# Substitutions in a nanobody against a putative pterin-4-alpha-carbinolamine dehydratase

A tryptophan projecting from a helix was the most distinctive residue of the site on this target, a bacterial putative pterin-4-alpha-carbinolamine dehydratase. It belonged to a largely helical, nonpolar surface that also held arginine and glutamate side chains.

Target sequence: MHTPPSHPTPLLQQRCSHQTGPALDDSQAASLLTQLTAWDIQRAAQGDSAAVVLTRTFTFSDFHRTMAFVNAVAWIVHEQDHHPDLTVGYSRCTVNWSTHSVGGLSVNDFICAARIDALVA

Starting nanobody: QLQLVESGGGLVQPGGSLRLSCEASGFTISLGTIYWYRQAPGKQRELVAFILSVGIPFYADSVKGRFTISRDNAKNTVYLQMNSLRPEDTAIYYCAKFNFGDEDAADYWGKGTPVTVSS

Predicted starting complex, target first:
């Protein structure tokens, strides 16, 4: 086999593991993003450098459904031992992924995002 | 529309096993993520396990290694295999589906199936 496959390994077949770096480059992140639904990669200024987050906002009809989603996410991230920042409102939840140990995005961020996509499908 | 019906509950001795079934009907909705909850007398309803449409399962710490959730999409059925049952597993067990999207705001709960673990 001379040529590696040009398509990424399915995220749902992967599990989070300790990440020691380096952070994913833009090409690697873009490739993984193709496996997700409605997630975006955003840069935010943070001190002398921009922070990179993988983000999606989910909307709901009421707070009960919002919290049911949040609780299910908590179980997914506990099982994967990789945690997002959550901003929870009455009818919205923004899920922000990053990996501190690499100073950016790692495959763990995408593995967990894919599981959240499957949760709401 | 969608209806969820649990079955398989009963009386069992500690260390015994039961297999619960959650059968879905009401067919215009692809069956997605299904949850198992339980409610013991005098306690709040608690999440026990759930399974994604793609078959990836999740469990409460208190049941890991003893319970196995699975699905058979051809039968629109989700199962909860409960092994090494303990008295603290005594509860009414419910399956549920939540709609997180915009299309249908209704949540669906089964009526529950009682499980009693006692000697």
């Amino acid at each position: 086999m001379h040529t590696p496959p040009s398509h990424p390994t399915p995220l749902l077949q992967q599990r989070c593991s300790h990440q020691t770096g380096p952070a994913l480059d833009d090409s690697q992140a873009a490739s993984l993003l193709t496996q997700l639904t409605a997630w975006d990669i955003q840069r935010a200024a943070q001190g002398d450098s921009a922070a990179v987050v993988l983000t999606r906002t989910f909307t709901f009809s009421d707070f009960h459904r919002t919290m049911a989603f949040v609780n299910a996410v908590a179980w997914i991230v506990h099982e994967q031992d990789h945690h997002p920042d959550l901003t929870v409102g009455y009818s919205r939840c923004t899920v922000n992924w990053s990996t501190h140990s690499v100073g950016g995005l790692s495959v763990n961020d995408f593995i967990c995002a894919a599981r959240i996509d499957a949760l709401v499908a | 529309q969608l209806q969820l019906v649990e079955s398989g509950g009963g009386l069992v001795q500690p260390g015994g096993s039961l297999r619960l079934s959650c059968e879905a009907s009401g067919f215009t909705i692809s069956l997605g993520t299904i949850y198992w909850y339980r409610q013991a007398p005098g306690k709040q309803r608690e999440l026990v396990a759930f399974i994604l449409s793609v078959g990836i399962p999740f469990y409460a710490d208190s049941v890991k290694g003893r319970f196995t959730i699975s699905r058979d999409n051809a039968k629109n059925t989700v199962y909860l295999q409960m092994n090494s049952l303990r008295p603290e597993d005594t509860a009414i067990y419910y399956c549920a589906k939540f709609n997180f999207g915009d299309e249908d705001a209704a949540d669906y709960w089964g009526k529950g199936t009682p499980v009693t673990v006692s000697s």

Residues are numbered sequentially along each chain, not by an antibody scheme. All structures and effects on binding came from a structure prediction model, so they are plausible guesses rather than measurements.

In the starting model, target W75 lay against binder L47 and A60 of the framework and F50 and F58 of CDR2. In the binder's CDR3, F100 met a cluster of nonpolar target side chains, and D107 formed a salt bridge with target R65. Each variant was made from, and compared with, the best design up to that point, called the parent sequence.

## 1. G101L/E103P

The CDR3 substitutions G101L/E103P were predicted to strengthen binding. Neither original residue had a consistent contact with the target. The new leucine reached target V120, while the proline grazed target S61 and R65. Binder N99 and D102 also gained backbone hydrogen bonds to R65.

Removing a glycine and adding a proline both restrict a backbone, so the loop may have settled into a shape that suited the arginine. This variant could not separate the two contributions, and both substitutions entered the parent sequence.

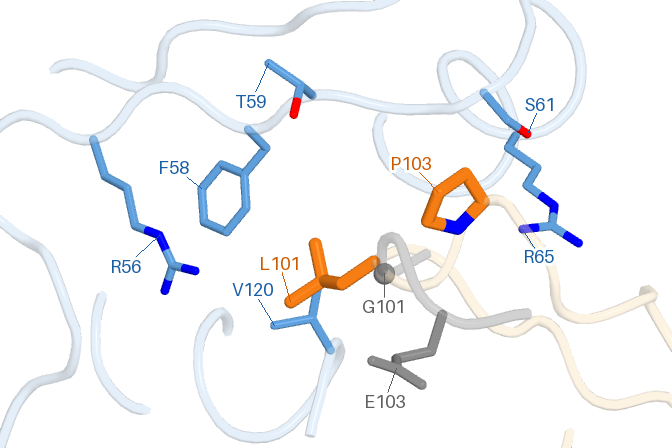
G101L/E103P is shown with old side chains in gray, new ones in orange, and target residues, including S61, R65 and V120, in blue. The close-ups each come from a single predicted structure, whose polar contacts are dashed; only those that persist from model to model count as bonds in the text.

## 2. G32Q/Y59I

G32Q/Y59I ranked far worse than the parent sequence and was dropped. Binder G32 in CDR1 had only brushed target A121, as Y59 in CDR2 had target W75, yet the variant could not be placed reliably on the target. Such light contacts did not explain so large a loss. The glycine's small size or the tyrosine's support of the nanobody fold may have mattered.

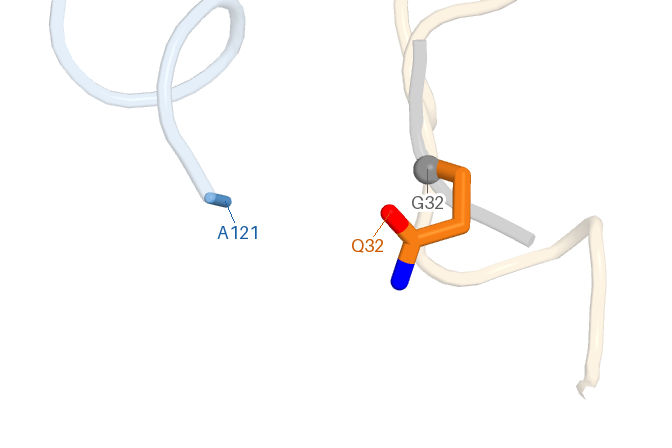
Binder G32Q is shown beside target A121.

## 3. T33I/F98L

T33I/F98L scored far below the parent sequence. In CDR1, T33 had hydrogen-bonded to the backbone of target L119, and in CDR3, F98 had rested against target A68. Isoleucine lacks threonine's hydroxyl, and leucine has less reach than phenylalanine. Either change could have been responsible, but the predicted complex was too uncertain to interpret. Neither was kept.

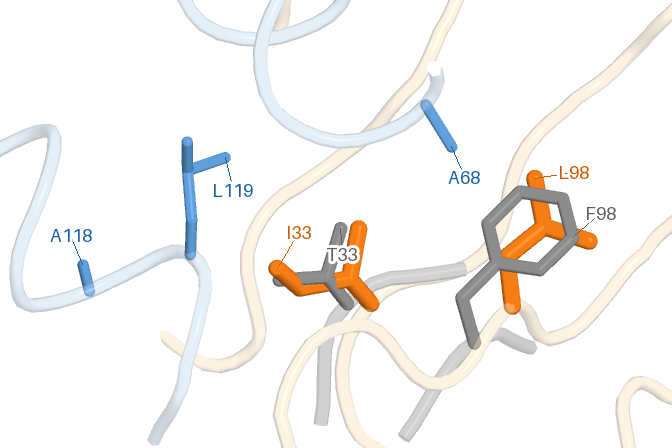
Binder T33I/F98L is shown with target A68, A118 and L119.

## 4. F58R/L101V

F58R/L101V was expected to reduce affinity greatly. Binder F58 in CDR2 had covered target W75, I76 and E79, and L101 in CDR3 had met target V120. The variant gave no dependable arrangement of the two proteins.

Arginine might seem a natural partner for E79, but it would also put a charge where an aromatic ring had covered nonpolar surface. The shorter valine may have added to the cost. The parent sequence stood.

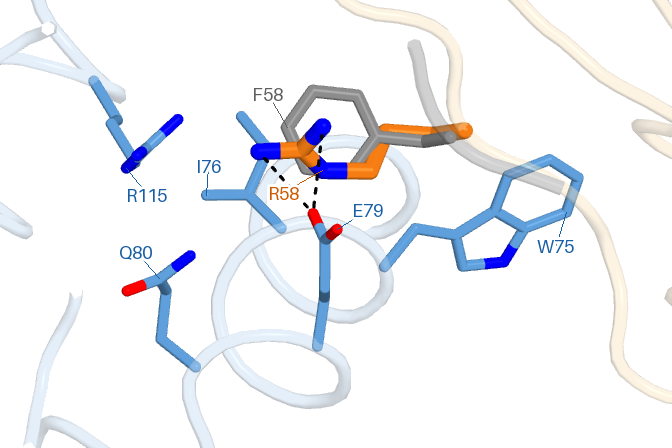
Binder F58R is shown near target W75, I76, E79, Q80 and R115.

## 5. F58L/A106Y

F58L/A106Y was predicted to weaken binding sharply and was set aside. Leucine at binder position 58 still contacted target W75, I76 and E79, and tyrosine at CDR3 position 106 skimmed target R65 as alanine had. The unchanged partners left the result unexplained. Leucine may have been a poor replacement for a flat ring beside tryptophan, or tyrosine may have strained the loop.

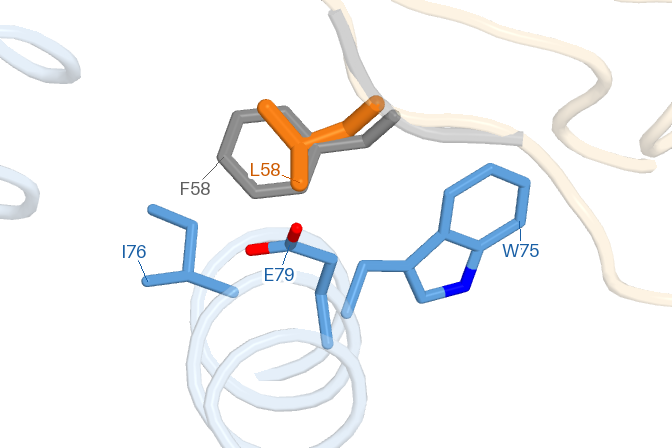
Binder F58L is shown against target W75, I76 and E79.

## 6. F100I

The single CDR3 substitution F100I ranked worse. The phenylalanine had sat among target F60, A68, F69, L119 and V120. Isoleucine retained F60, F69 and V120 but lost A68 and L119, and the backbone hydrogen bond between binder D102 and target R65 disappeared.

A new contact between binder L101 and the target's own F58 did not compensate. This hydrophobic patch apparently needed the breadth of the ring, and F100 stayed.

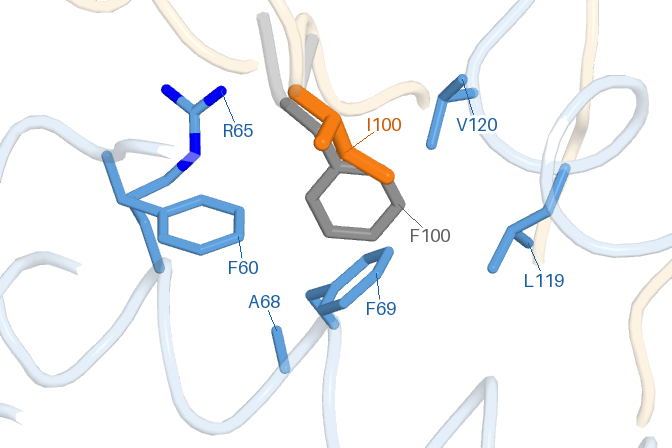
Binder F100I is shown among target F60, R65, A68, F69, L119 and V120.

## 7. A105M/A106V

A105M/A106V, in CDR3, scored below the parent sequence and was not retained. Position 105 kept its backbone hydrogen bond to target R65, and position 106 remained in glancing contact with it, so the contacts offered no clear cause. The larger side chains found no new partners and may have made the loop's shape less favorable.

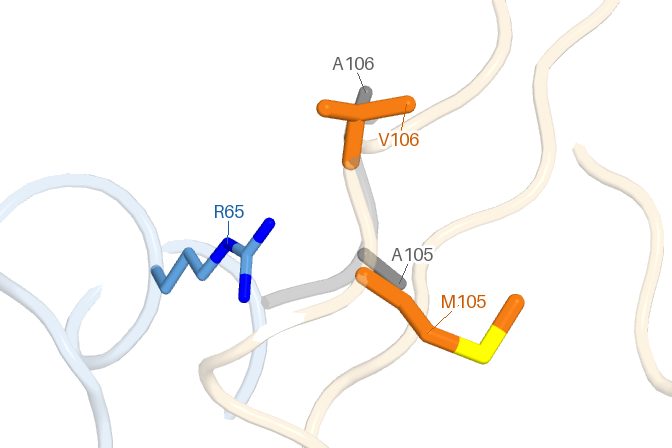
Binder A105M/A106V is shown beside target R65.

## 8. F58Y/F100R

F58Y/F100R ranked far worse, leaving the parent sequence unchanged. Both positions left their former hydrophobic partners as the nanobody moved to a different placement. Binder Y58 now lay against target A30, S31 and T34, while R100 met target A38, W39 and D40 and hydrogen-bonded to the W39 backbone.

Burying a charge in the patch that had held F100 would be costly and could explain the move, although the pair did not isolate that effect.

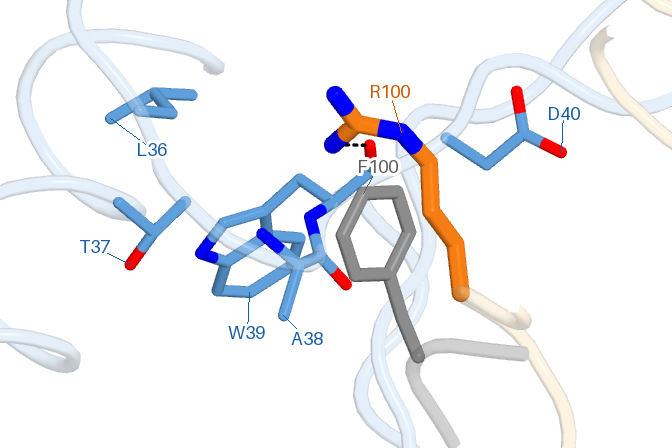
Binder F100R is shown near target A38, W39 and D40, with the old binder overlaid on the new pose.

## 9. F58W/A106E

A large reduction in affinity was expected for F58W/A106E, and it was discarded. The model could not settle on a trustworthy complex. Tryptophan may have been too bulky for the space binder F58 occupied beside target W75, I76 and E79. Alternatively, glutamate may have disturbed an already acidic CDR3, even though A106 had lain within reach of the positively charged target R65.

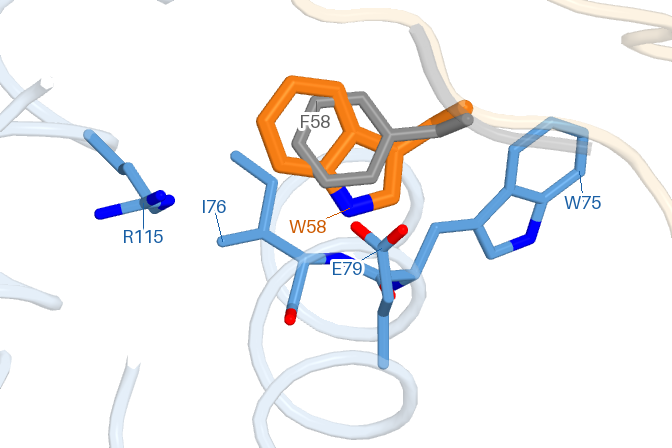
Binder F58W is shown with target W75, I76, E79 and R115.

## 10. D107L

D107L, in CDR3, was predicted to weaken binding. Leucine lay against target R65 but could not reproduce the aspartate's salt bridge. The backbone hydrogen bonds from binder N99 and D102 to R65 vanished too. This suggested that the aspartate helped hold the arginine where the rest of the loop could engage it. D107 was retained.

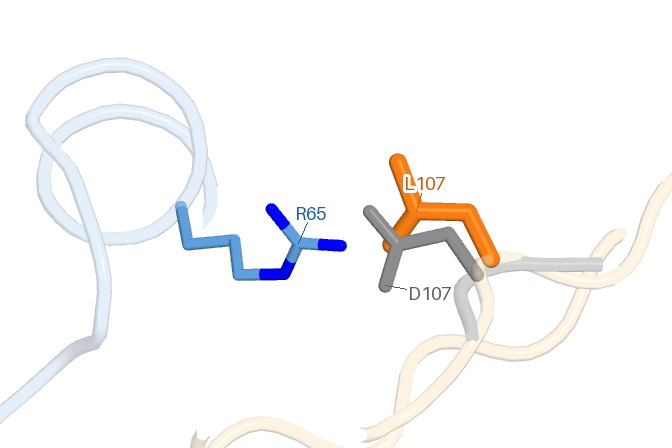
Binder D107L is shown next to target R65.

## 11. I56L/F58Y

The CDR2 pair I56L/F58Y was expected to enhance affinity. Binder position 56 exchanged a contact with target L12 for one with target R115. Tyrosine at 58 preserved the ring's contacts with target W75, I76 and E79 and added a hydrogen bond to R115.

Tyrosine offers phenylalanine's shape with a polar tip, which plausibly suited a nonpolar patch bordered by arginine, though leucine may have shared the credit. The result also pointed to F100R as the likelier problem in variant 8. I56L and F58Y were both carried forward.

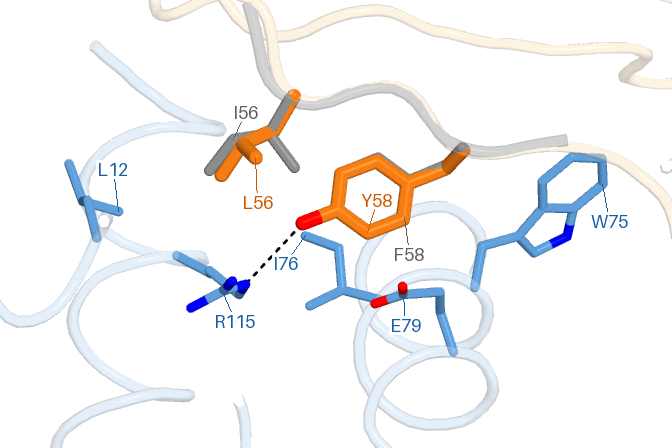
Binder I56L/F58Y is shown with target L12, W75, I76, E79 and R115.

## 12. V54I

V54I scored below the new parent sequence. At this CDR2 position, valine and isoleucine both contacted target L12, so the partners did not account for the difference. There may have been little room for an extra carbon. Valine stayed.

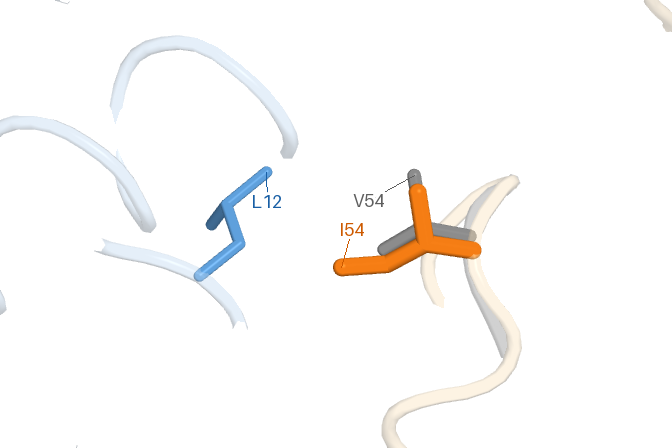
Binder V54I is shown against target L12.

## 13. Y58N

Y58N was predicted to weaken binding greatly. Asparagine kept the contact with target W75 but lost I76, E79 and the hydrogen bond to R115. The neighboring binder L56 also lost touch with R115.

This substitution isolated position 58 in CDR2. A small polar side chain apparently could not span the surface covered by the aromatic ring, and tyrosine remained in the parent sequence.

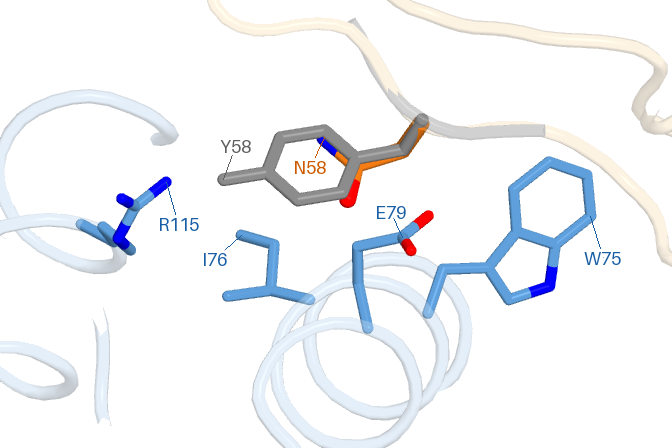
Binder Y58N is shown near target W75, I76, E79 and R115.

## 14. P103E

P103E, which restored the starting residue at this CDR3 position, ranked worse. Proline had made light contact with target S61 and R65, whereas glutamate brushed only S61. Proline therefore contributed in its own right and was kept. With so little direct contact, its benefit probably came from restraining the loop.

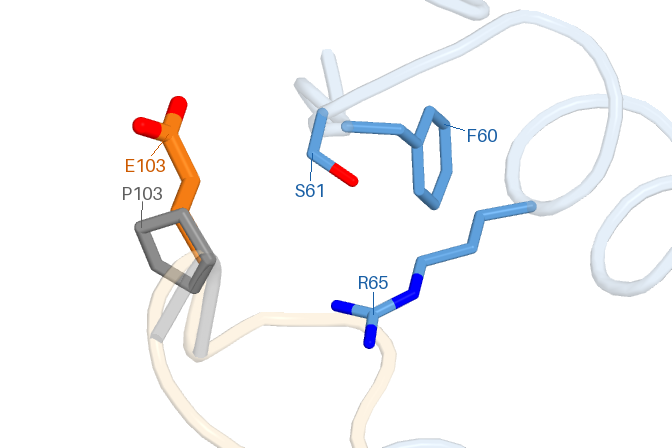
Binder P103E is shown with target F60, S61 and R65.

## 15. A106Q/D107Y

A106Q/D107Y scored far below the parent sequence and was not adopted. Both CDR3 positions had faced target R65, the alanine marginally and the aspartate through its salt bridge. The variant's placement was too uncertain for new contacts to be assigned. Losing the charge while enlarging adjacent side chains may have disrupted the loop around the arginine.

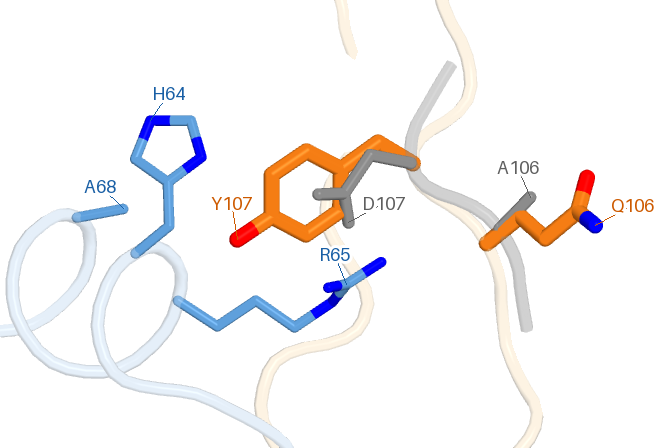
Binder A106Q/D107Y is shown near target H64, R65 and A68.

## 16. D107I

D107I was expected to reduce affinity. As with leucine, the salt bridge to target R65 gave way to simple side-chain contact, and binder N99 and D102 lost their backbone hydrogen bonds to it. The same pattern from differently shaped hydrophobic residues suggested that the missing carboxylate was the cause. Aspartate again stayed.

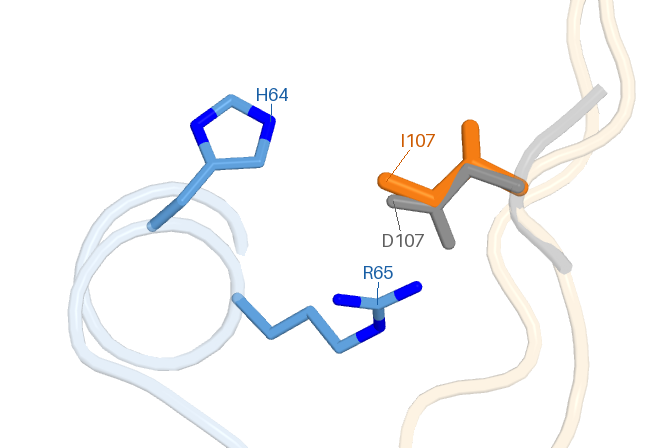
Binder D107I is shown beside target H64 and R65.

## 17. F98Y

F98Y, in CDR3, scored above the parent sequence and was kept. Although F98 had met target A68 in an earlier parent sequence, it had no consistent target contact in this one. Tyrosine rested against A68, and binder D107 added close packing with target R65 to its salt bridge. No hydrogen bond from the new hydroxyl to the target appeared, so the gain may have come from better seating of the ring and loop.

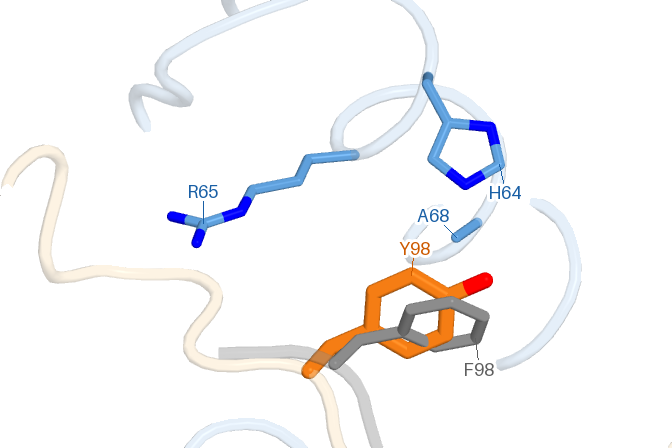
Binder F98Y is shown with target H64, R65 and A68.

## The final design and what the target favored

Variant 17 was the best design overall. It carried I56L/F58Y/F98Y/G101L/E103P, ranked far better than the starting nanobody, and had a confidently predicted interface.

Final sequence: QLQLVESGGGLVQPGGSLRLSCEASGFTISLGTIYWYRQAPGKQRELVAFILSVGLPYYADSVKGRFTISRDNAKNTVYLQMNSLRPEDTAIYYCAKYNFLDPDAADYWGKGTPVTVSS

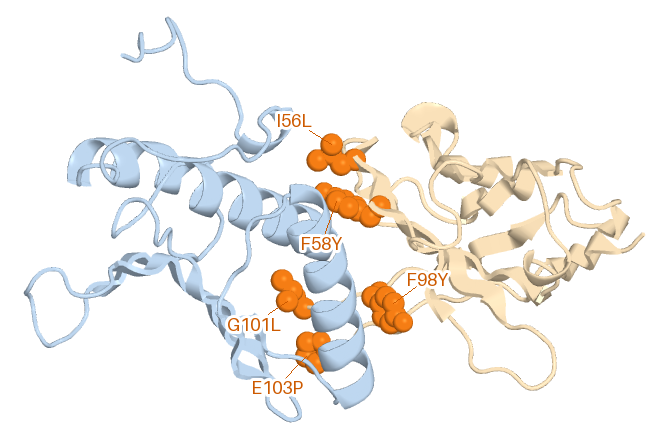
The final complex is shown with the target in pale blue, the binder in pale orange, and side chains that differ from the start as orange spheres.

The predictions favored aromatic rings on the target's nonpolar patches. Binder position 58 did best as tyrosine, alongside L56, covering target W75, I76 and E79 while hydrogen-bonding to R115. Position 100 favored phenylalanine among target F60, A68, F69, L119 and V120, flanked by binder Y98 and L101. Binder L47, F50, L52 and A60 supplied further nonpolar contact but were never varied, and T33 hydrogen-bonded to the target backbone at A118 and L119.

Around target R65, the predictions favored aspartate at binder position 107 and a CDR3 with proline at 103 that offered backbone hydrogen bonds from N99, D102 and A105.

They disfavored a small polar residue at binder position 58, loss of the ring at 100, a hydrophobic replacement at 107, and even the step from valine to isoleucine at 54. Variants with arginine at 58 or 100, leucine or tryptophan at 58, or anything larger than alanine at 106 also ranked worse, although those cautions rested on paired substitutions.